Scientist: The target is an AraC-type arabinose-binding/dimerisation domain-containing protein from Balneolales: MAVRCEITYPSGDQFPERGILSETVHKNDHTALVVMHLAPGEELNEHTSKFPVWIQTMDGQGVLKTPTEEHEMRPGTWIFLNPSEEHAVYPSGDRILRFALVIMK

The starting antibody Fv, numbered sequentially along each chain, is: VH: QVQLQESGPGLVKPSETLSLTCTVSGGSRRSLKVSWVRQPPGKGLEWIGYINSAGNSNYNPSLKSRLTISVDMSKSQFSLTLSSATAADTAVYYCARAGPKFFSDTFGYWGQGTLVTVSS VL: DIVMTQSPLSLPVTPGEPASISCRSSQSLENFYGNYKLAWYLQKPGQSPQLLIYLGSKRDSGVPDRFSGSGSGTDFTLKISRVEAEDVGVYYCMQYLSFIDTFGQGTRLEIK

Modelled complex:
Amino acid sequence: MAVRCEITYPSGDQFPERGILSETVHKNDHTALVVMHLAPGEELNEHTSKFPVWIQTMDGQGVLKTPTEEHEMRPGTWIFLNPSEEHAVYPSGDRILRFALVIMK
Amino acid sequence: QVQLQESGPGLVKPSETLSLTCTVSGGSRRSLKVSWVRQPPGKGLEWIGYINSAGNSNYNPSLKSRLTISVDMSKSQFSLTLSSATAADTAVYYCARAGPKFFSDTFGYWGQGTLVTVSS
Amino acid sequence: DIVMTQSPLSLPVTPGEPASISCRSSQSLENFYGNYKLAWYLQKPGQSPQLLIYLGSKRDSGVPDRFSGSGSGTDFTLKISRVEAEDVGVYYCMQYLSFIDTFGQGTRLEIK
């Protein structure tokens, strides 16, 4: 049985002028790594994930909102979500919010 | 109590510009996104496009060359213009937004709709 | 463009009988969270559309449980377990996977 690390890098060189851009950086049978780019005024309104998810803020500032709480997202912030947890993410202020979704299948 | 109200002229002459306004009251103003949908008489729903409170928009590709959607957040007004109107643009025009409790990208609130007729 | 195809386009039903409406997309509607970005709307005669189902299978608030949505990938179904007179109207599926939304052609449900 061989164990091999998967090494990948997001493109990282462009933010959307408007809207939402998702970039699937890596995907296999166990996990998916997705980098999200949210222009100001956008909202990623994913009701729930089918899978557990770690969210790591890479750049900009934002808010992760649940029905009962709001959590500040700043570069370096990690937020864990169980599959049952409703959430939305939106940038705060006038900067693009960039964050990673680590989806565990 | 979220309310959306479409307004504009009911009659537009061919080749002129069709213009409509949607006024939104109530509900959350953060990340507000208003979508436009039209329905020709006796036919199905056609998605036109949206704009959010920051001015970011996306348009139905079949209409994009003639279409402008804009927002004035000071008045909570969302506007639609469609240039070079033809009879094919005759329709009931609706504006719509996400429903209550937790935001989604579906249309939980709709305006009553306004008929626009393009005719000589 | 994601094309949405509904069948049947016309569905006469006797009150109390079940009804089933099919919607097929030209590509998968699954997003990275494993959710299907598919909604169902009902437009009753003379009214604006109203949301019934989102995420393929979740009922909007206040929608009776006789309405159910199911399906995956490209194939989706709306079922009404027992049709009532107030269910008359045109049913539309809508994909909302990305930035461009697309409606199906509509299915006219009528009481026969």

Colleague: Every structure and every gain, loss or lack of change in binding here is computed, not measured.

Scientist: For the first round, assess whether heavy-chain F103->G with light-chain G34->E damages binding.

Colleague: It doesn't; predicted binding improves. In CDR-H3, F103 rests against target K65 and hydrogen-bonds through its backbone to target N45. Glycine instead makes a backbone-to-backbone hydrogen bond with target E46. In CDR-L1, G34 only grazes the target, whereas glutamate forms salt bridges with target K50 and K105. The pose also shifts, and heavy-chain Y50 gains a hydrogen bond to target E42. Neither mutation can be credited alone, and both enter the running best.

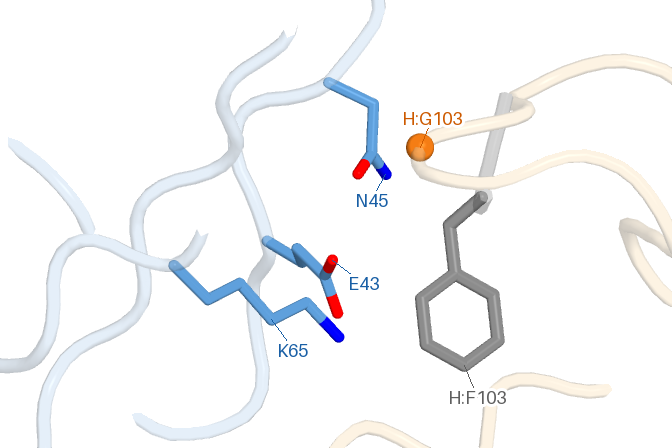
Heavy-chain F103->G near target E43, N45 and K65, with the old side chain gray, the new one orange and target residues blue. The close-ups each come from a single predicted structure, whose polar contacts are dashed; the text follows the consensus of the predictions, so the two can differ.

Scientist: How does heavy-chain N58->D affect the thermodynamic favourability of binding?

Colleague: It is essentially unaffected in the prediction. This CDR-H2 asparagine skims target R18, G19 and E42, and aspartate only brushes R18, without forming a salt bridge. Nearby, heavy-chain N56 replaces Y50 in bonding to target E42. The running best stays as it is.

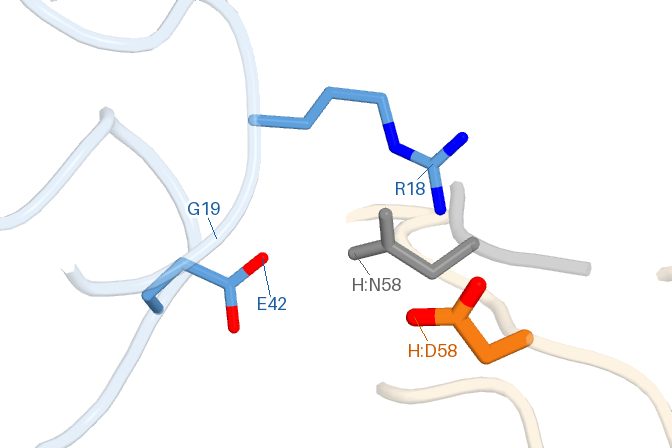
Heavy-chain N58->D with target R18, G19 and E42.

Scientist: What's the effect of heavy-chain F102->L?

Colleague: Negative, for predicted binding. The CDR-H3 phenylalanine lies across target K65, T66, P67, E86, H87 and A88. Leucine keeps most of that patch but loses E86, suggesting that a broad, flat ring covers it better than a smaller, branched side chain. Phenylalanine stays.

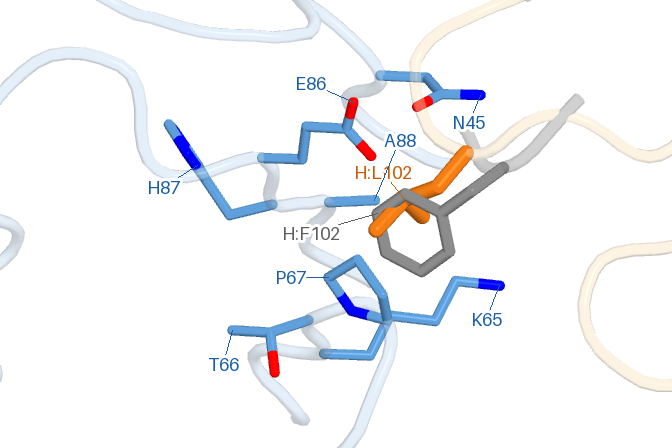
Heavy-chain F102->L with target K65, T66, P67, E86, H87 and A88.

Scientist: Does heavy-chain F102->L together with heavy-chain G103->L disrupt association with the target?

Colleague: Yes, modelled association is weaker than for the running best. Heavy-chain L102 now touches only target K65. Its neighbour L103 keeps the backbone bond to target E46 and takes over target E86, H87 and A88, but the contacts with target T66 and P67 are gone. Sharing the patch between leucines apparently doesn't replace the ring, and neither is kept.

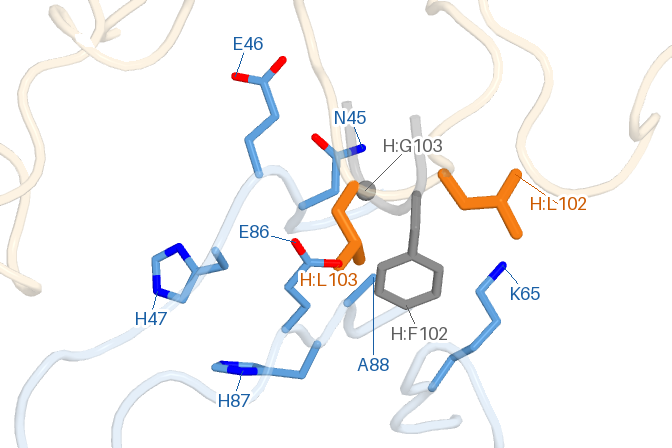
Heavy-chain F102->L and G103->L with target residues including E46, K65, E86, H87 and A88.

Scientist: Assess whether heavy-chain N58->Y with light-chain F99->Q harms binding.

Colleague: It doesn't; binding is predicted to improve. Tyrosine settles against target R18 and G19, which asparagine hardly reaches. In CDR-L3, F99 has only a glancing contact in the running best, while glutamine sits against target G19 and I20 and hydrogen-bonds to target E42. Light-chain K37 also gains a bond to the backbone of target N45. Either the added surface or the new polar bonds could help, and both mutations join the running best.

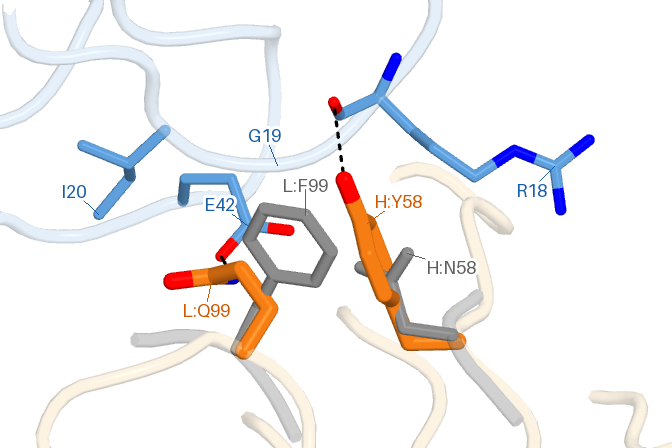
Heavy-chain N58->Y and light-chain F99->Q with target R18, G19, I20 and E42.

Scientist: What happens to the favourability of binding with heavy-chain S104->Q?

Colleague: It is computed to stay about level. Serine and glutamine alike make only marginal contact with target N45 from this CDR-H3 position. Elsewhere, light-chain K37 gains contact with target E46, while heavy-chain K101 loses a salt bridge to target E86 and heavy-chain D105 a bond to target N45. The mutation isn't carried forward.

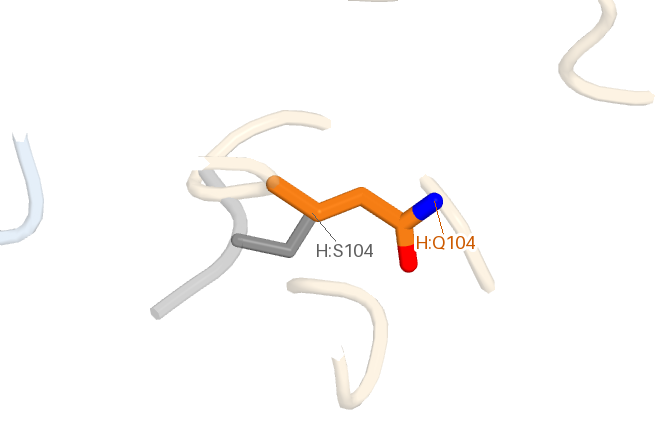
Heavy-chain S104->Q, with no target residue close enough to be drawn.

Scientist: Give me a verdict on light-chain Y33->D combined with light-chain K37->N.

Colleague: Negative, and the predicted loss is large. In CDR-L1, Y33 nestles among target E46, T48, S49, V53, H87 and I103, hydrogen-bonding to H87. Aspartate engages only target H47. In the same loop, K37 has a salt bridge to target E46 and its bond to target N45, and asparagine holds neither. A short, charged side chain probably suits the partly hydrophobic tyrosine site poorly, but this round can't separate the two mutations. Both are dropped.

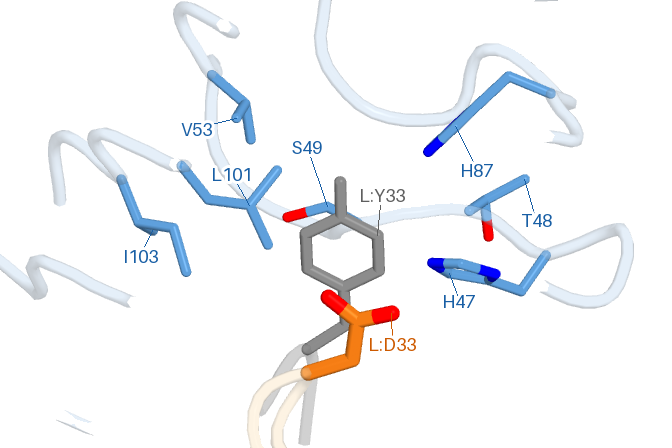
Light-chain Y33->D with target H47, T48, S49, V53, H87, L101 and I103.

Scientist: Does light-chain F32->H disrupt association?

Colleague: No, association is promoted in the model. This CDR-L1 phenylalanine contacts target M36, L44, E46 and L101. Histidine keeps M36 and L101, exchanges the others for target V34 and H47, and hydrogen-bonds to H47. The likely advantage is a ring that can lie against hydrophobic side chains while satisfying a polar neighbour. It becomes part of the running best.

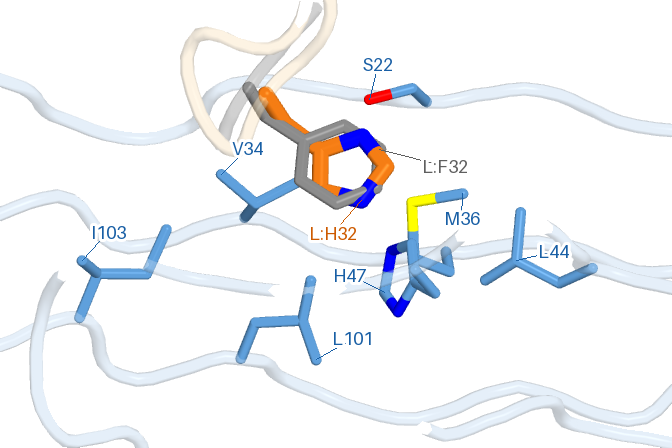
Light-chain F32->H with target residues including V34, M36, L44, H47 and L101.

Scientist: Assess whether light-chain K37->S damages binding.

Colleague: It does; predicted binding suffers. Lysine reaches the backbone of target N45, whereas serine makes no lasting contact, presumably because it is too short. Light-chain Q99 also loses its bond to target E42. A new salt bridge from light-chain E30 to target K27 doesn't appear to compensate, so lysine stays.

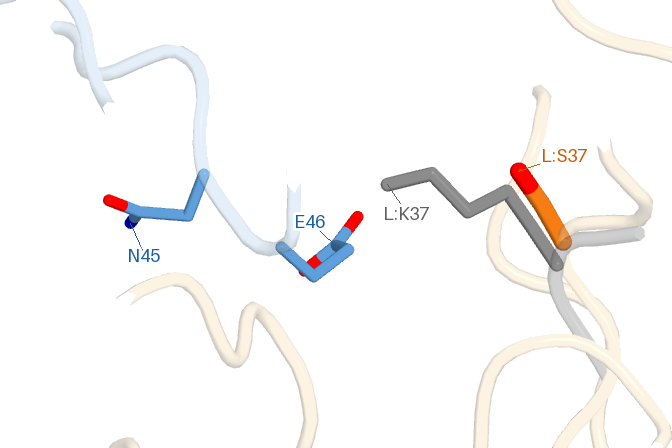
Light-chain K37->S with target N45 and E46.

Scientist: How is thermodynamic favourability affected by heavy-chain S31->T plus heavy-chain Y50->R?

Colleague: It is predicted to go down. In CDR-H1, S31 hydrogen-bonds to target E43, while threonine merely grazes target Y90. In CDR-H2, Y50 leans on and bonds to target E42, but arginine finds no stable partner despite its complementary charge. Heavy-chain N52 also loses its hold on target P40, G41 and E42, with heavy-chain N56 partly stepping in. Either mutation could be responsible, and neither is kept.

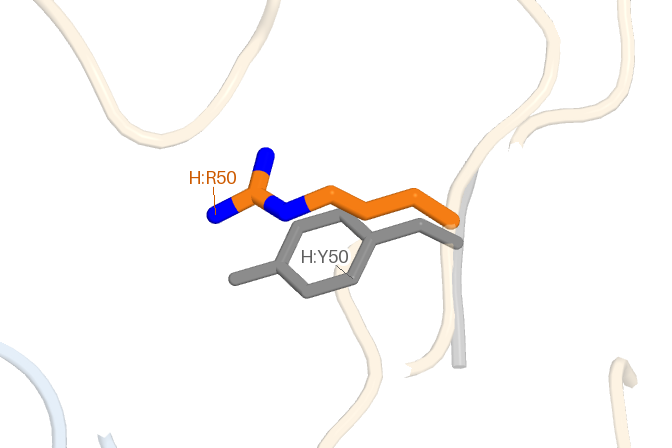
Heavy-chain Y50->R, with the old binder laid onto the new pose and no target residue close enough to be drawn.

Scientist: What does light-chain E34->D do to binding?

Colleague: Neutral, as predicted. The shorter aspartate loses the salt bridges to target K50 and K105 and has no steady contact of its own. The contacts don't explain why that costs so little, and it cautions against crediting those bridges for the first round's gain. The running best keeps glutamate.

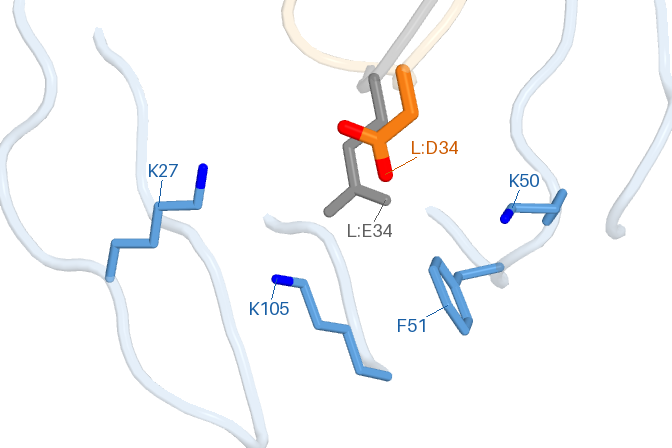
Light-chain E34->D with target K27, K50, F51 and K105.

Scientist: Is association disrupted by light-chain Y33->R?

Colleague: Yes, modelled association is severely disrupted. In the running best, tyrosine fits among target H47, T48, S49, V53, H87, L101 and I103. Arginine preserves the hydrogen bond to target H87 but lies against only target E46 and L101, and light-chain K37 loses its bond to target N45. Bonding to H87 seems insufficient without the ring's close fit, so arginine is set aside.

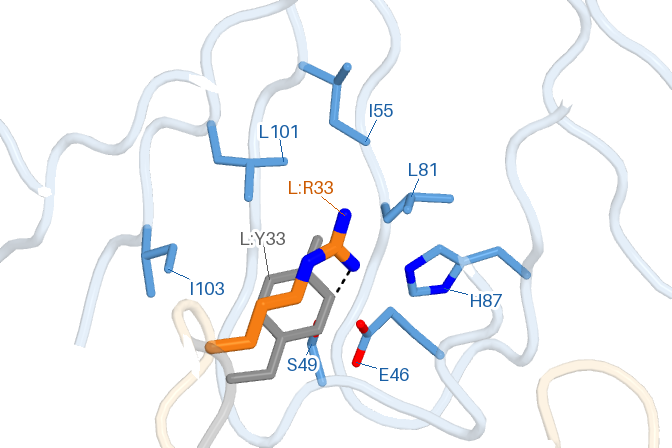
Light-chain Y33->R with target residues including E46, S49, H87, L101 and I103.

Scientist: Assess whether light-chain Y33->Q hurts binding.

Colleague: It does; predicted binding suffers greatly. Glutamine touches only target E46 and S49, losing the hydrophobic contacts and the bond to target H87. Light-chain K37 and Q99 lose their hydrogen bonds too. Since a neutral replacement also fares badly, the missing aromatic ring is a likelier common cause than charge. Tyrosine stays.

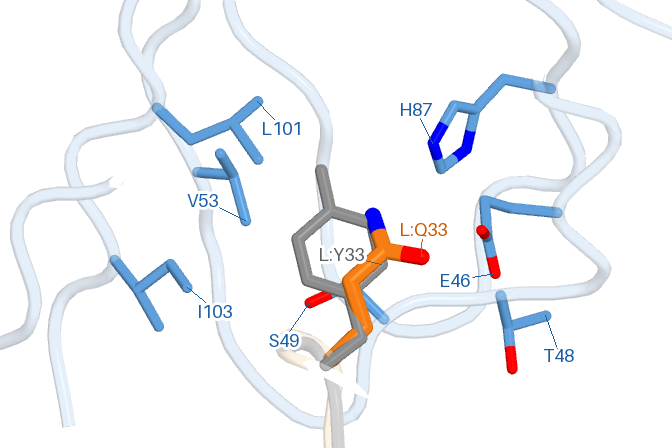
Light-chain Y33->Q with target E46, T48, S49, V53, H87, L101 and I103.

Scientist: How does the favourability of binding respond to heavy-chain N56->I with light-chain H32->S?

Colleague: It falls sharply in the prediction. At the CDR-H2 position, asparagine and isoleucine both just skim target P40. The light-chain serine keeps target V34 and bonds to target S22, but gives up histidine's contacts with target M36, H47 and L101. That points toward the lost ring, although the isoleucine's share isn't isolated. Neither goes forward.

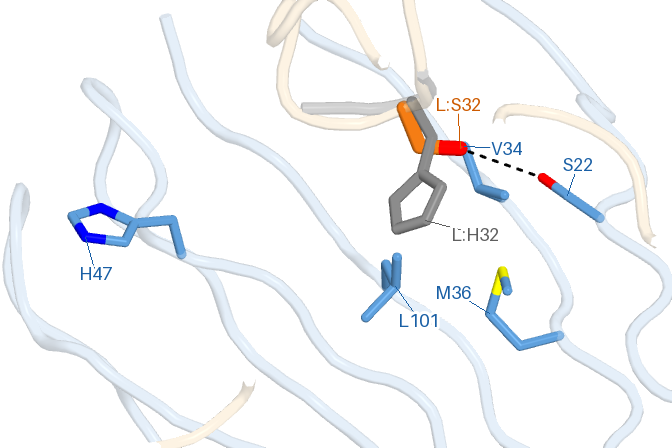
Light-chain H32->S with target S22, V34, M36, H47 and L101.

Scientist: What's the effect of heavy-chain Y50->H with heavy-chain T106->H?

Colleague: Negative, for computed binding. In CDR-H3, H106 hydrogen-bonds to target E46, which threonine scarcely meets. But heavy-chain H50 loses tyrosine's grip on target E42, and heavy-chain N52 again lets go of target P40, G41 and E42 as heavy-chain N56 moves in. The same rearrangement accompanies both replacements of Y50, suggesting that tyrosine helps seat this loop, though neither is tested alone. The running best is unchanged.

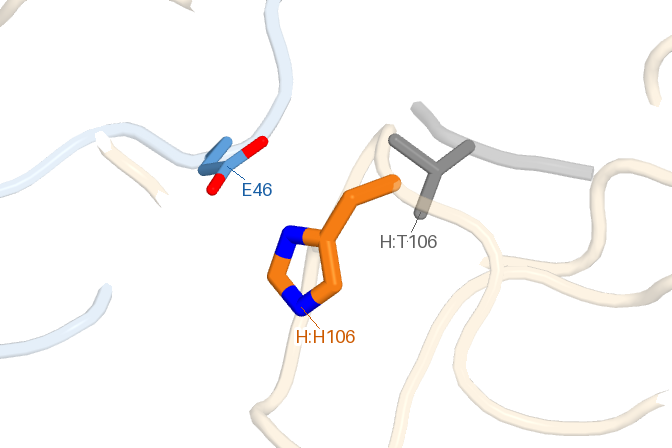
Heavy-chain T106->H with target E46.

Scientist: Does heavy-chain S104->D disrupt association?

Colleague: No, predicted association is about the same. Serine lies at the fringe of target N45 and E46, and aspartate only brushes N45. Light-chain N31 gains a bond to target E46, while light-chain Y33 loses contact with target H47. As with glutamine, the position seems too loosely engaged to matter much, and serine remains.

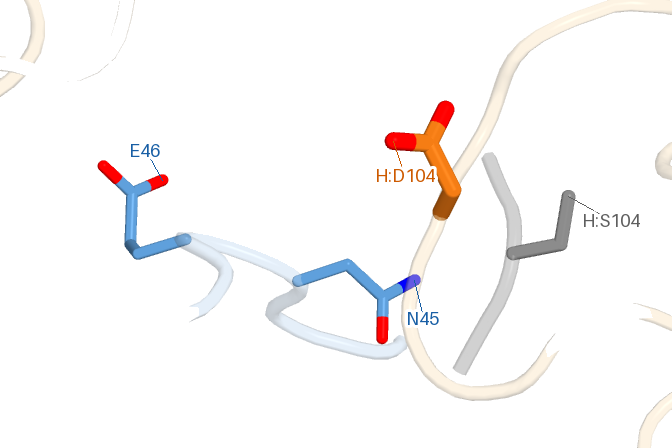
Heavy-chain S104->D with target N45 and E46.

Scientist: Assess whether heavy-chain F102->I with light-chain Y54->L damages binding.

Colleague: It does; binding is expected to weaken. Isoleucine keeps target K65, T66 and P67 but loses target E86, H87 and A88. The leucine, in the light-chain framework, makes firmer contact with target E46 than tyrosine does, and light-chain K58 gains a salt bridge to target E86. The result fits the earlier losses on removing the heavy-chain F102 ring, though the framework mutation may contribute. Neither is kept.

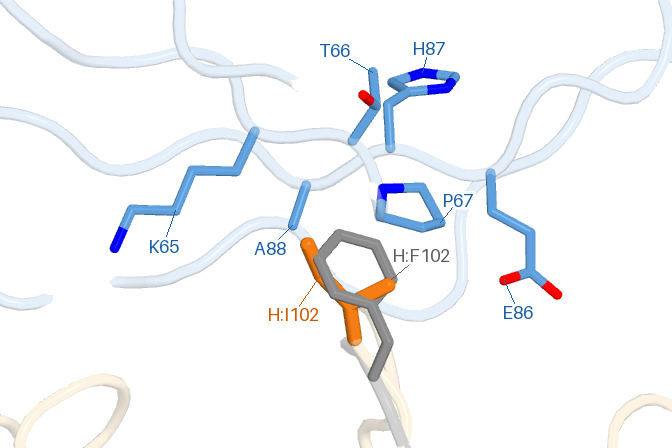
Heavy-chain F102->I with target K65, T66, P67, E86, H87 and A88.

Scientist: Which design is best overall?

Colleague: The one carrying heavy-chain N58->Y and F103->G with light-chain F32->H, G34->E and F99->Q. Its predicted binding is far better than the starting design's, and its interface is modelled with confidence.

Its sequence is: VH: QVQLQESGPGLVKPSETLSLTCTVSGGSRRSLKVSWVRQPPGKGLEWIGYINSAGNSYYNPSLKSRLTISVDMSKSQFSLTLSSATAADTAVYYCARAGPKFGSDTFGYWGQGTLVTVSS VL: DIVMTQSPLSLPVTPGEPASISCRSSQSLENHYENYKLAWYLQKPGQSPQLLIYLGSKRDSGVPDRFSGSGSGTDFTLKISRVEAEDVGVYYCMQYLSQIDTFGQGTRLEIK

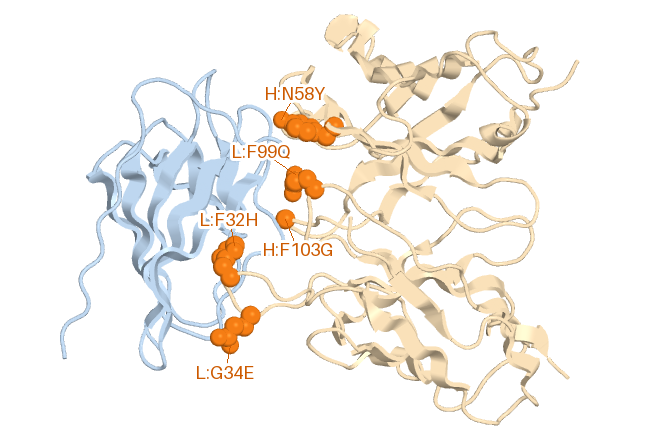
The whole final complex, with the target pale blue, the binder pale orange and side chains that differ from the start as orange spheres.

Scientist: So what does this target want from a binder?

Colleague: The predictions favour well-fitted rings. Light-chain 33 does best as tyrosine, reaching target V53, L101 and I103 while bonding to target H87. Light-chain 32 favours histidine, between target M36, L101 and H47. Heavy-chain 102 favours phenylalanine, spanning target K65 to P67 and E86 to A88. Light-chain 37 favours a long hydrogen-bond donor, lysine, that reaches the backbone of target N45.

On the less direct evidence of paired mutations, they also favour heavy-chain Y50 and light-chain Q99 bonding to target E42, heavy-chain Y58 against target R18, and glycine at heavy-chain 103. Heavy-chain 104 tolerates the polar replacements tried, and light-chain 34 accepts either acidic residue.

They argue against trading the key rings for aliphatic, small polar or charged side chains, and against shortening light-chain K37. A new salt bridge elsewhere accompanies several such changes, and predicted binding still falls each time.